# Antibody variants against phosphoribosyl-AMP cyclohydrolase

The target is phosphoribosyl-AMP cyclohydrolase, an enzyme of histidine biosynthesis. Its binding site comprises a helix rich in charged residues, a neighbouring strand and nearby loops, with a small contribution from the N-terminal region. The binder is an antibody Fv. All structures and binding effects described here are predicted by computation, not measured.

Target sequence: MTAASGPAAASDPSCIRYDSRGLVPCVVQEWTTGEVLMLAYMNAESVRRTLETGTTWFFSRSRNEYWNKGATSGHFQKVRELRYDCDGDTLLAIVEQTGGACHTGDFTCFDGRWLSPPAGERPPFLARGSASAQPSVREK

Starting design: VH: QVQLQESGPGLVKPSQTLSLTCSFSGFSRSVSFLILGWIRQPSGKGLEWLAYIFYDNVKSYNPSLKSRLTISKDTSKNQVSLKITSVTAADTAVYFCARFVFRAIYYWGQGTLVTVSS VL: DIQMTQSTSSLSASVGDRVTITCRASQRIYFSLAWYQQKPGKAVKLLIYYADDLQSGVPSRFSGSGSGTDYTLTISSLQQEDFATYFCQQGIDGLYTFGQGTKLEIK

In silico complex, binder last:
């Protein structure tokens, strides 16, 4: 049976589209700060382990093995939500991070790694629907 | 509303196979029935996990009972089933269908009593 | 196999009391601990997951704490409706085990 029309149907894990190697990228975002911590790959078994354990499990392409983020360091990523994107080819894991997410010890894998000059303090996000104003851009 | 409804035989004779069915229904935009399974409780006793099954039919069983347990899913009927072979009086319990996620059991059915008696 | 021990099988308390229920794991389970409430004739209800996170719809008088192997469920001001049996549960390695339960009785 196909999903009924009307209100949006429940999420369906069959909507996840793995690539030709059976992999899907997963963006990992911190629950409290909103920071993007890292990106790594999952296969179907990684997704099952992540859903069951509540910790992120990835598949290492270079080592051809599974790894549980934080199993060695104790810096686990406690999953609050796991989502897929609009066409199912990317996942988003929203996690509470213990300690640093990067093997370097940094909180994120992107800390201190600019290709452009650092932009300075980021303005606060506007809540959706709280104001109709666009972010101010004084000029182009 | 999310609903989990157990259905079972009520009474089973020793040495027979106990068969249970869980029907699940309800609409949820933020919740999926990705992992469903079974827990039991003998009268006046603690809870014992039996098995769960993933959306793609990967299964996990309580090791102490694995040789007697079979979990299966029929996606077309929105049903999950459990069989327990060679039952004894020790299998008399309330049986719960449940939804598992993140090492927690978020939704429990009301339970169905199964009595093993001659 | 990880054993979950609730050393107290029953507790008596009065409405308004602060009650704590303890649970010990036979080895480290990190944050993979949940607490459940069971009342006769009612569906089992999840109270606490990830050791200290309150499930949606659970009154704020319930809280969880602990680390390593020792965990507690606290009811800050006991209400009449909190008379129930409480279970802890761990699920590390995908193998779920429960404590024996602690029955909370009103004096």
């Amino acid at each position: 049976m196909t999903a009924a029309s009307g209100p949006a149907a429940a999420s369906d894990p069959s909507c996840i589209r793995y690539d030709s190697r059976g992999l899907v990228p997963c963006v990992v975002q911190e629950w409290t700060t909103g920071e993007v911590l890292m990106l790594a790959y999952m296969n179907a078994e990684s997704v099952r382990r992540t859903l069951e354990t509540g910790t992120t499990w990835f598949f290492s392409r270079s080592r051809n093995e599974y790894w549980n983020k934080g199993a060695t360091s104790g810096h686990f990523q406690k999953v609050r939500e796991l989502r897929y994107d609009c066409d199912g080819d990317t996942l988003l894991a929203i996690v509470e991070q213990t300690g640093g997410a990067c093997h370097t010890g940094d909180f994120t894998c992107f800390d201190g790694r600019w290709l452009s000059p650092p932009a300075g303090e980021r303005p606060p996000f506007l809540a959706r629907g709280s104001a109709s104003a666009q972010p101010s851009v004084r000029e182009k | 509303q999310v609903q989990l409804q157990e259905s079972g035989p009520g009474l089973v004779k020793p040495s027979q196979t106990l068969s249970l069915t869980c029907s699940f229904s309800g609409f949820s935009r933020s919740v999926s029935f990705l992992i469903l399974g079974w827990i039991r409780q003998p009268s006046g006793k603690g809870l014992e996990w039996l098995a769960y099954i993933f959306y793609d039919n990967v299964k996990s069983y309580n090791p102490s009972l694995k040789s007697r347990l079979t979990i299966s899913k029929d996606t077309s009927k929105n049903q999950v089933s459990l069989k327990i072979t060679s039952v004894t009086a020790a299998d008399t319990a309330v049986y719960f269908c449940a939804r598992f996620v993140f090492r927690a059991i978020y939704y429990w059915g009301q339970g169905t009593l199964v009595t093993v008696s001659s | 196999d990880i054993q979950m021990t609730q050393s107290t099988s029953s507790l008596s308390a009065s409405v308004g009391d602060r009650v704590t229920i303890t649970c010990r794991a036979s080895q480290r389970i990190y944050f993979s601990l949940a607490w459940y409430q069971q009342k006769p004739g009612k569906a089992v209800k999840l109270l606490i997951y990830y050791a200290d996170d309150l499930q949606s719809g659970v009154p704020s008088r319930f809280s969880g704490s602990g680390s390593g192997t020792d965990y507690t469920l606290t009811i800050s001001s006991l209400q009449q409706e909190d008379f129930a049996t409480y279970f802890c549960q761990q699920g590390i390695d995908g193998l779920y085990t429960f404590g024996q339960g602690t029955k909370l009785e009103i004096k």

Numbering runs sequentially along each chain. Binder residues are labelled VH or VL, and unlabelled residues belong to the target. Initially, VH mainly covers the helix around Arg48, Leu51 and Glu52, while VL reaches the stretch from Phe76 to Arg80. Each design is built on and compared with the best so far, called the baseline.

## 1. Threonine in place of VH Val101

VH Val101, in CDR-H3, only grazes Leu51. Swap in threonine and the predicted result is a far weaker binder. No reliable pose emerges, but the two side chains are similar in size, which suggests that a hydroxyl is poorly tolerated beside the leucine.

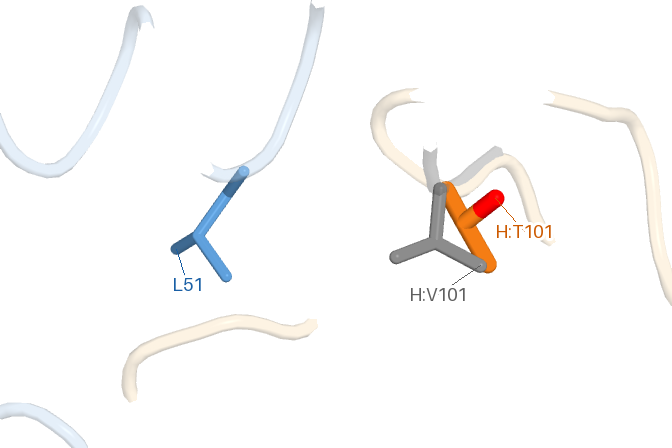
Threonine (orange) in place of VH Val101 (gray), overlaid on the baseline pose, with target Leu51 (blue). Throughout, dashed lines are the polar contacts of just the one model drawn; only those that persist from model to model count as bonds in the text.

## 2. Leucine in place of VH Val31

VH Val31, in CDR-H1, brushes Ser11. The binder bearing leucine is predicted to perform like the baseline, which is retained. Leucine finds no lasting contact; elsewhere, VH Phe33 gains packing on Ile16 and VL Tyr30 leaves Phe76, changes that may offset each other.

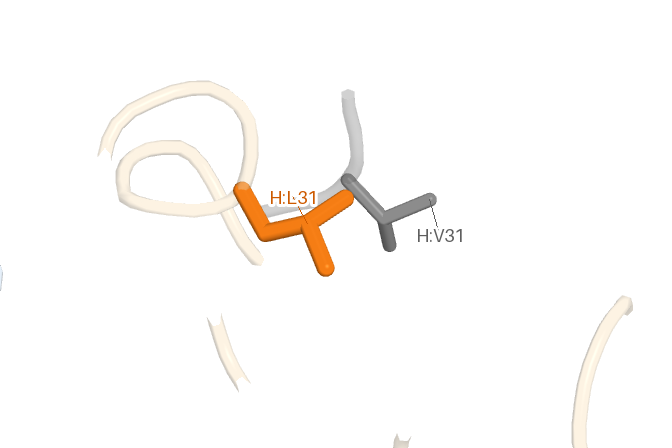
Leucine in place of VH Val31, with no target residue near enough to show.

## 3. Glycine in place of VH Tyr52

VH Tyr52, in CDR-H2, rests against target Glu52. The glycine variant is dropped, as its predicted binding is far worse. It cannot be placed confidently on the target. Besides removing the ring, glycine frees the backbone and may loosen the loop.

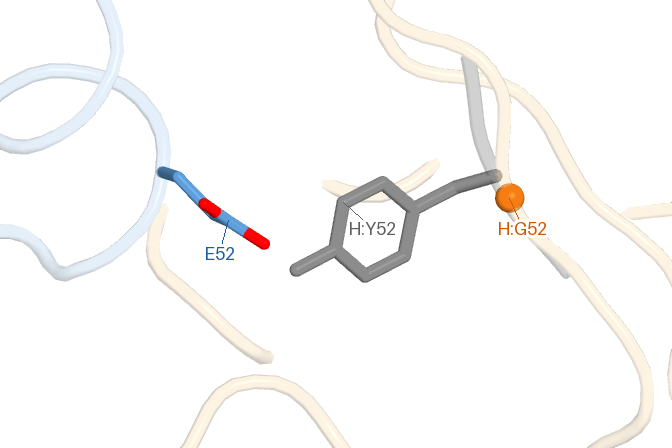
Glycine in place of VH Tyr52, with target Glu52.

## 4. Phenylalanine in place of VH Ser28

VH Ser28, in CDR-H1, has no consistent partner on the target. Should phenylalanine replace it, recognition is expected to continue essentially unaltered, so serine stays. The ring also makes no stable contact, which probably explains the indifference.

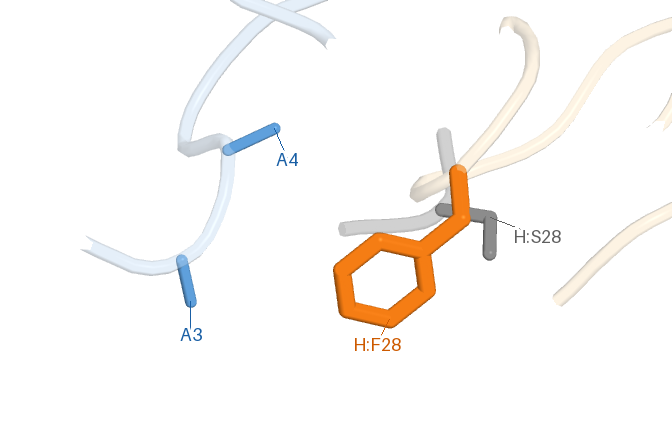
Phenylalanine in place of VH Ser28, with target Ala3 and Ala4.

## 5. Arginine in place of VH Ser60

VH Ser60, in CDR-H2, makes no sustained contact. With arginine, the binder is predicted to hold the target more firmly, and this design becomes the baseline.

Arginine forms salt bridges with Glu45 and Glu52. These apparently outweigh its proximity to the positive Arg48 and Arg49, as well as the loss of VH Tyr52 packing on Glu52, the VL Tyr96 hydrogen bond to Glu52 and the VL Asp53 salt bridge with Lys78.

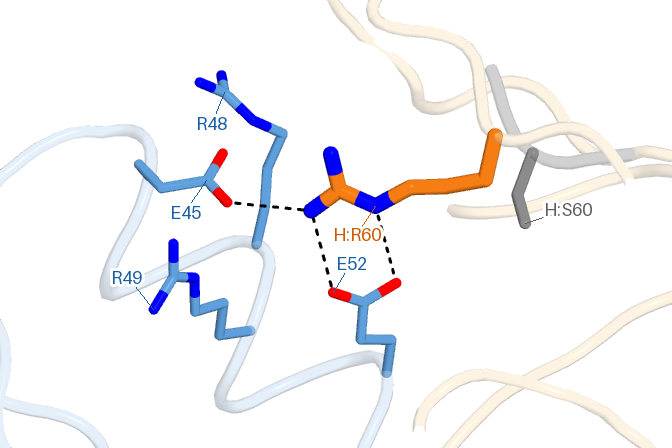
Arginine in place of VH Ser60, with target Glu45, Arg48, Arg49 and Glu52.

## 6. Valine in place of VH Ile35, phenylalanine in place of VL Tyr30

VH Ile35, in CDR-H1, contacts Leu51 and Glu52, while VL Tyr30, in CDR-L1, lies against Gly74 and Phe76. Introducing valine and phenylalanine, respectively, sharply lowers predicted binding, and neither is kept.

The pose shifts, valine loses touch with the helix, and phenylalanine retains only Phe76. Poorer packing is a plausible cause, but the two effects cannot be separated.

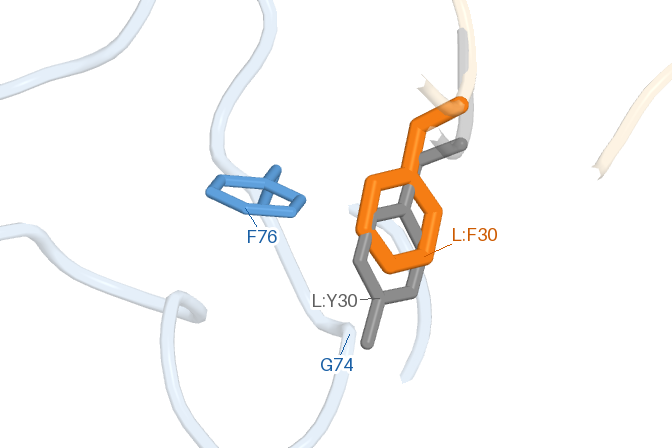
Phenylalanine in place of VL Tyr30, with target Gly74 and Phe76.

## 7. Proline in place of VH Val31, glycine in place of VH Arg103

In this baseline VH Val31 has no steady partner. VH Arg103, in CDR-H3, touches Glu52 and Thr53 and shares a backbone hydrogen bond with Glu52. Swap in proline and glycine, and the Fv ends up a stronger predicted binder; both are carried forward.

Proline makes no lasting contact, while glycine preserves the backbone bond. VH Tyr52 regains packing on Glu52, and VL Tyr50 settles against Val79. A stiffer CDR-H1 or a less crowded CDR-H3 could be responsible.

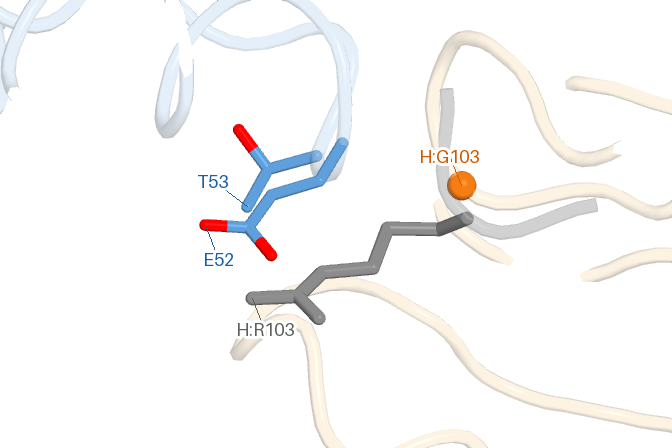
Glycine in place of VH Arg103, with target Glu52 and Thr53.

## 8. Lysine in place of VH Phe54

VH Phe54, in CDR-H2, lies across Arg48 and Glu52. The binder bearing lysine is predicted to underperform the baseline by a wide margin. No dependable pose is found; lysine presumably forfeits the flat packing surface while bringing positive charge near Arg48.

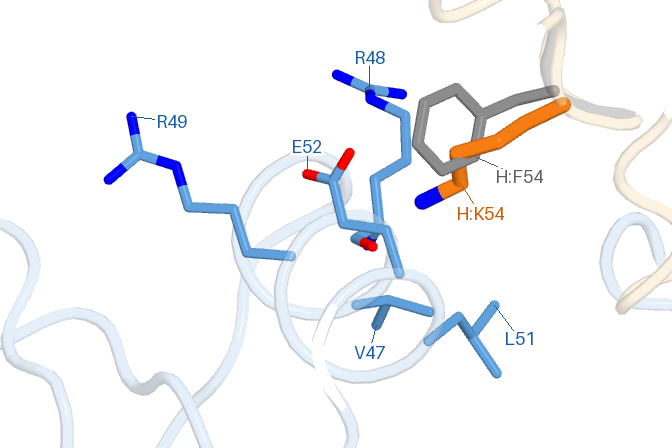
Lysine in place of VH Phe54, overlaid on the baseline pose, with target Val47, Arg48, Arg49, Leu51 and Glu52.

## 9. Tryptophan in place of VL Tyr30

VL Tyr30 contacts Gly74 and Phe76. The tryptophan variant brings neither gain nor loss in predicted binding, and tyrosine remains. The larger ring meets the same residues, so its extra surface seems to go unused.

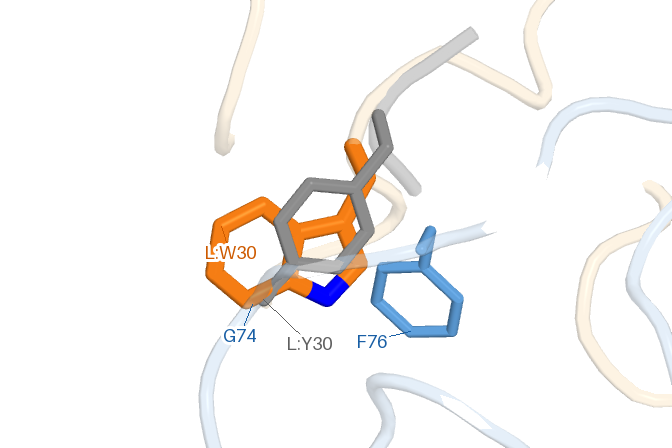
Tryptophan in place of VL Tyr30, with target Gly74 and Phe76.

## 10. Tyrosine in place of VH Phe54

This substitution adds a hydroxyl to the ring resting on Arg48 and Glu52. Should it be made, recognition is expected to deteriorate, so phenylalanine stays.

Tyrosine keeps both contacts, and Glu52 gains hydrogen bonds with VL Tyr96 and the VH Phe102 backbone. However, VH Arg60 loses its salt bridge with Glu52, which may cost more than those bonds return.

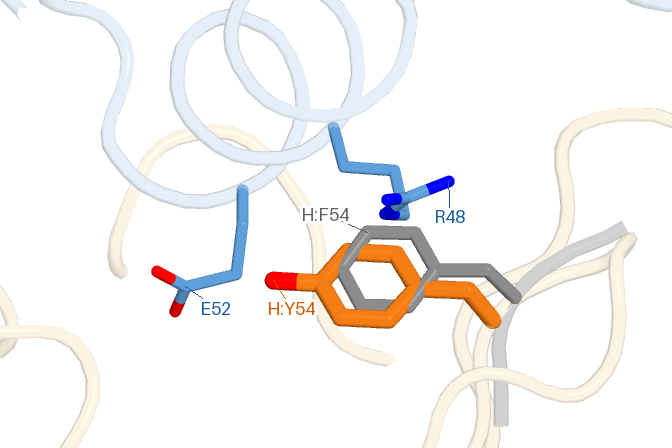
Tyrosine in place of VH Phe54, with target Arg48 and Glu52.

## 11. Valine in place of VH Leu34

VH Leu34, in CDR-H1, has no persistent target contact. With valine, the modelled binder holds the target about as firmly, and the baseline stands. Valine is equally unengaged, suggesting that either aliphatic residue serves.

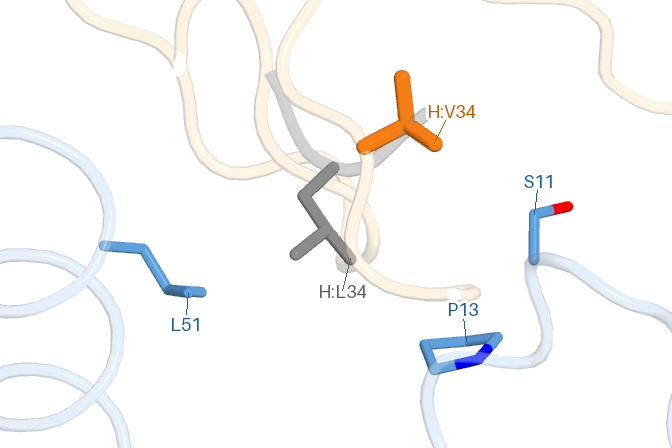
Valine in place of VH Leu34, with target Ser11, Pro13 and Leu51.

## 12. Valine in place of VH Tyr55, threonine in place of VH Gly103

VH Tyr55, in CDR-H2, touches Pro13 and Leu51, and VH Gly103 bonds to the Glu52 backbone. Introducing valine and threonine lowers predicted binding, and the pair is discarded.

Valine reaches only Pro13. Threonine keeps the backbone bond and adds contact with Thr53, but Glu52 loses its packing with VH Tyr52 and the hydrogen bond from VL Tyr96 to its backbone. Either substitution could account for the decline.

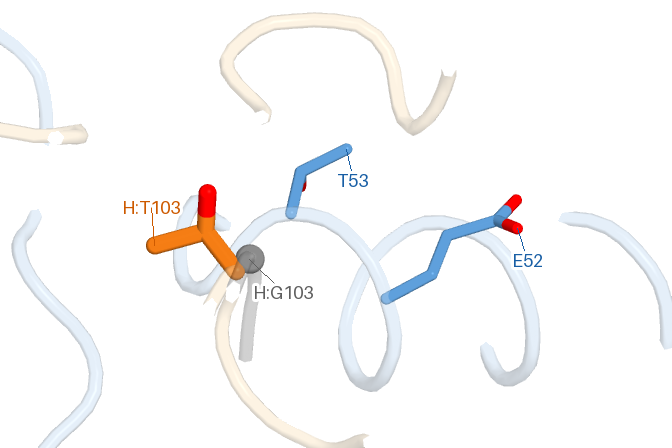
Threonine in place of VH Gly103, with target Glu52 and Thr53.

## 13. Methionine in place of VH Arg29, asparagine in place of VH Arg60

VH Arg29, in CDR-H1, lacks a stable contact, whereas VH Arg60 pairs with Glu45 and Glu52. Swap in methionine and asparagine, and the computed result is a weaker binder, so both arginines remain.

Neither new residue engages the target, the pose moves, and VH Tyr55 picks up Arg48. Design 5 points to the lost salt bridges as a likely cause, although methionine may contribute.

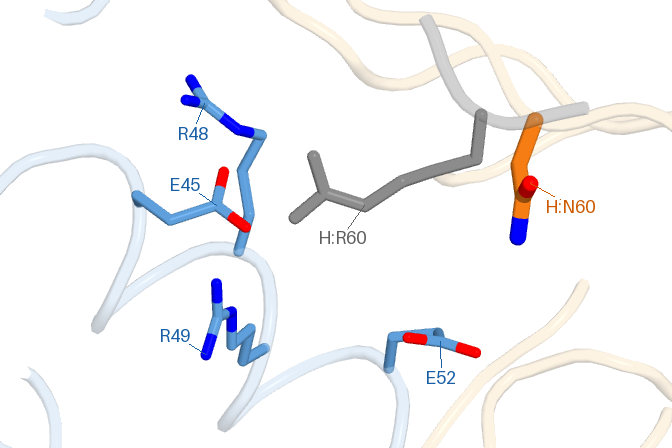
Asparagine in place of VH Arg60, with target Glu45, Arg48, Arg49 and Glu52.

## 14. Proline in place of VH Tyr52

VH Tyr52 now both touches and hydrogen-bonds to target Glu52. The binder bearing proline is predicted to match the baseline, which is kept.

Proline has no regular contact, and VL Tyr50 stops packing against Gly54, so the contacts do not explain the tolerance. The contrast with glycine suggests that backbone restraint matters more than the ring, though the baselines differ.

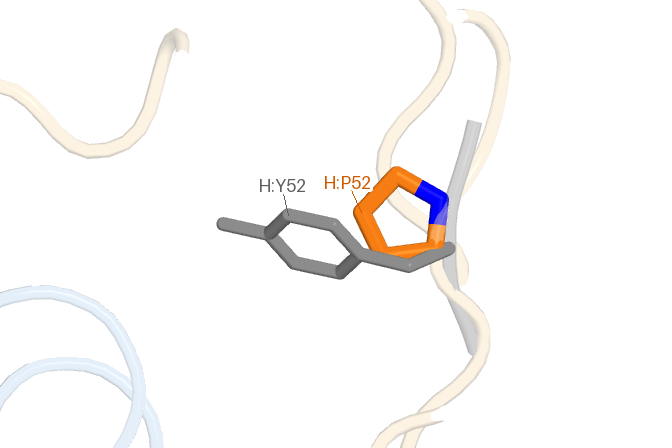
Proline in place of VH Tyr52, with the baseline binder overlaid on the new pose and no target residue near enough to show.

## 15. Glutamate in place of VL Gly91

VL Gly91, in CDR-L3, lightly touches Glu52 and Thr53. The glutamate variant is predicted to bind worse and is dropped.

Glutamate packs against both residues but sets its negative charge beside Glu52, which loses its salt bridge with VH Arg60 and hydrogen bond with VH Tyr52. Repulsion probably outweighs the gains, which include new hydrogen bonds to Glu52 and a restored salt bridge between VL Asp53 and Lys78.

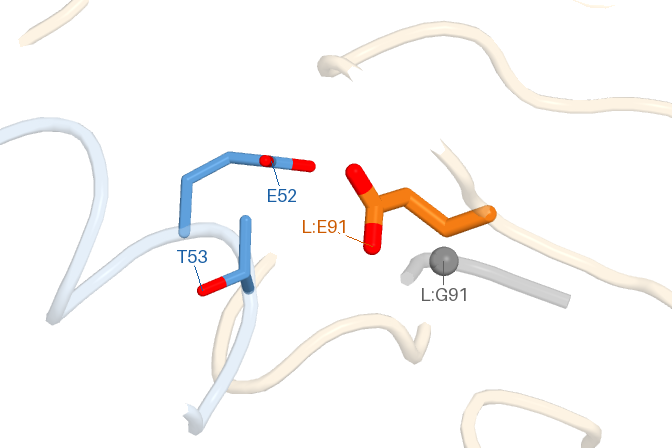
Glutamate in place of VL Gly91, with target Glu52 and Thr53.

## 16. Tyrosine in place of VH Val58

VH Val58, in CDR-H2, leans on Arg48. Should tyrosine replace it, predicted recognition continues much as before, and valine is retained. Tyrosine makes the same contact, and new packing of VH Phe102 against Glu81 apparently adds little.

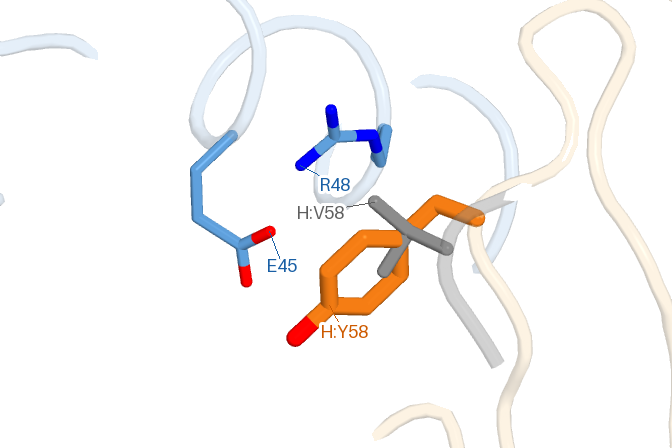
Tyrosine in place of VH Val58, with target Glu45 and Arg48.

## 17. Leucine in place of VH Val101

VH Val101 makes only marginal contact with Leu51. With leucine, the binder is predicted to grip the target more firmly, and the substitution is kept. The longer side chain packs against Leu51, probably filling space that valine leaves open. Alongside the threonine result, this suggests a preference for hydrophobic bulk.

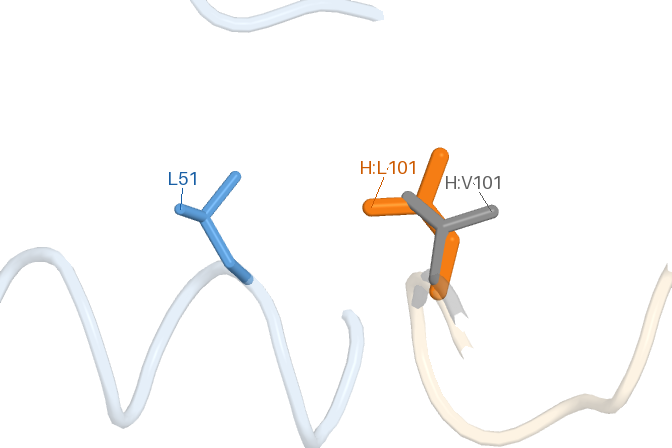
Leucine in place of VH Val101, with target Leu51.

## The final design and what the predictions favor

Design 17 is the best overall, with far better predicted binding than the start. It carries Pro31, Arg60, Leu101 and Gly103, all in VH.

Final design: VH: QVQLQESGPGLVKPSQTLSLTCSFSGFSRSPSFLILGWIRQPSGKGLEWLAYIFYDNVKRYNPSLKSRLTISKDTSKNQVSLKITSVTAADTAVYFCARFLFGAIYYWGQGTLVTVSS VL: DIQMTQSTSSLSASVGDRVTITCRASQRIYFSLAWYQQKPGKAVKLLIYYADDLQSGVPSRFSGSGSGTDYTLTISSLQQEDFATYFCQQGIDGLYTFGQGTKLEIK

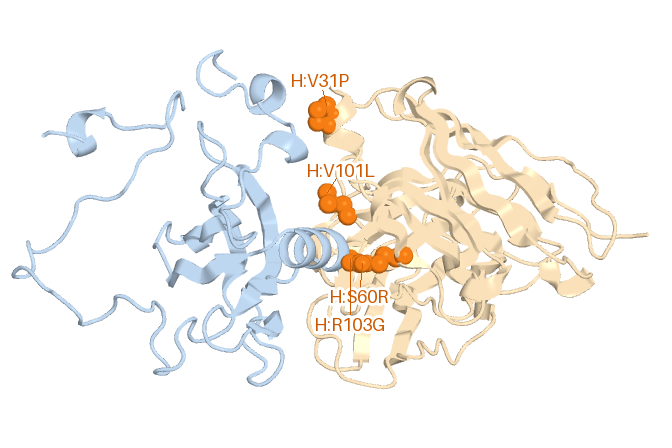
The final complex, with the target pale blue, the binder pale orange and side chains that differ from the start as orange spheres.

The predictions favor nonpolar packing around Leu51, supplied by VH Leu34, Ile35, Leu101 and Phe102. Along the charged face of the helix, they favor phenylalanine at VH 54 and arginine at VH 60 to reach Glu45 and Glu52, while VH Asp56 pairs with Arg48. VH 103 bonds through its backbone, so glycine suffices. In VL, aromatic residues at 30, 31 and 50 together cover Phe76, Lys78 and Val79, and VL Asp53 pairs with Arg80, although of these only VL 30 is varied.

Larger side chains at VH 28, VH 31, VH 58 or VL 30 bring no predicted gain. The predictions argue against a polar residue at VH 101, glycine at VH 52, lysine or tyrosine at VH 54, and an acidic side chain at VL 91, beside target Glu52.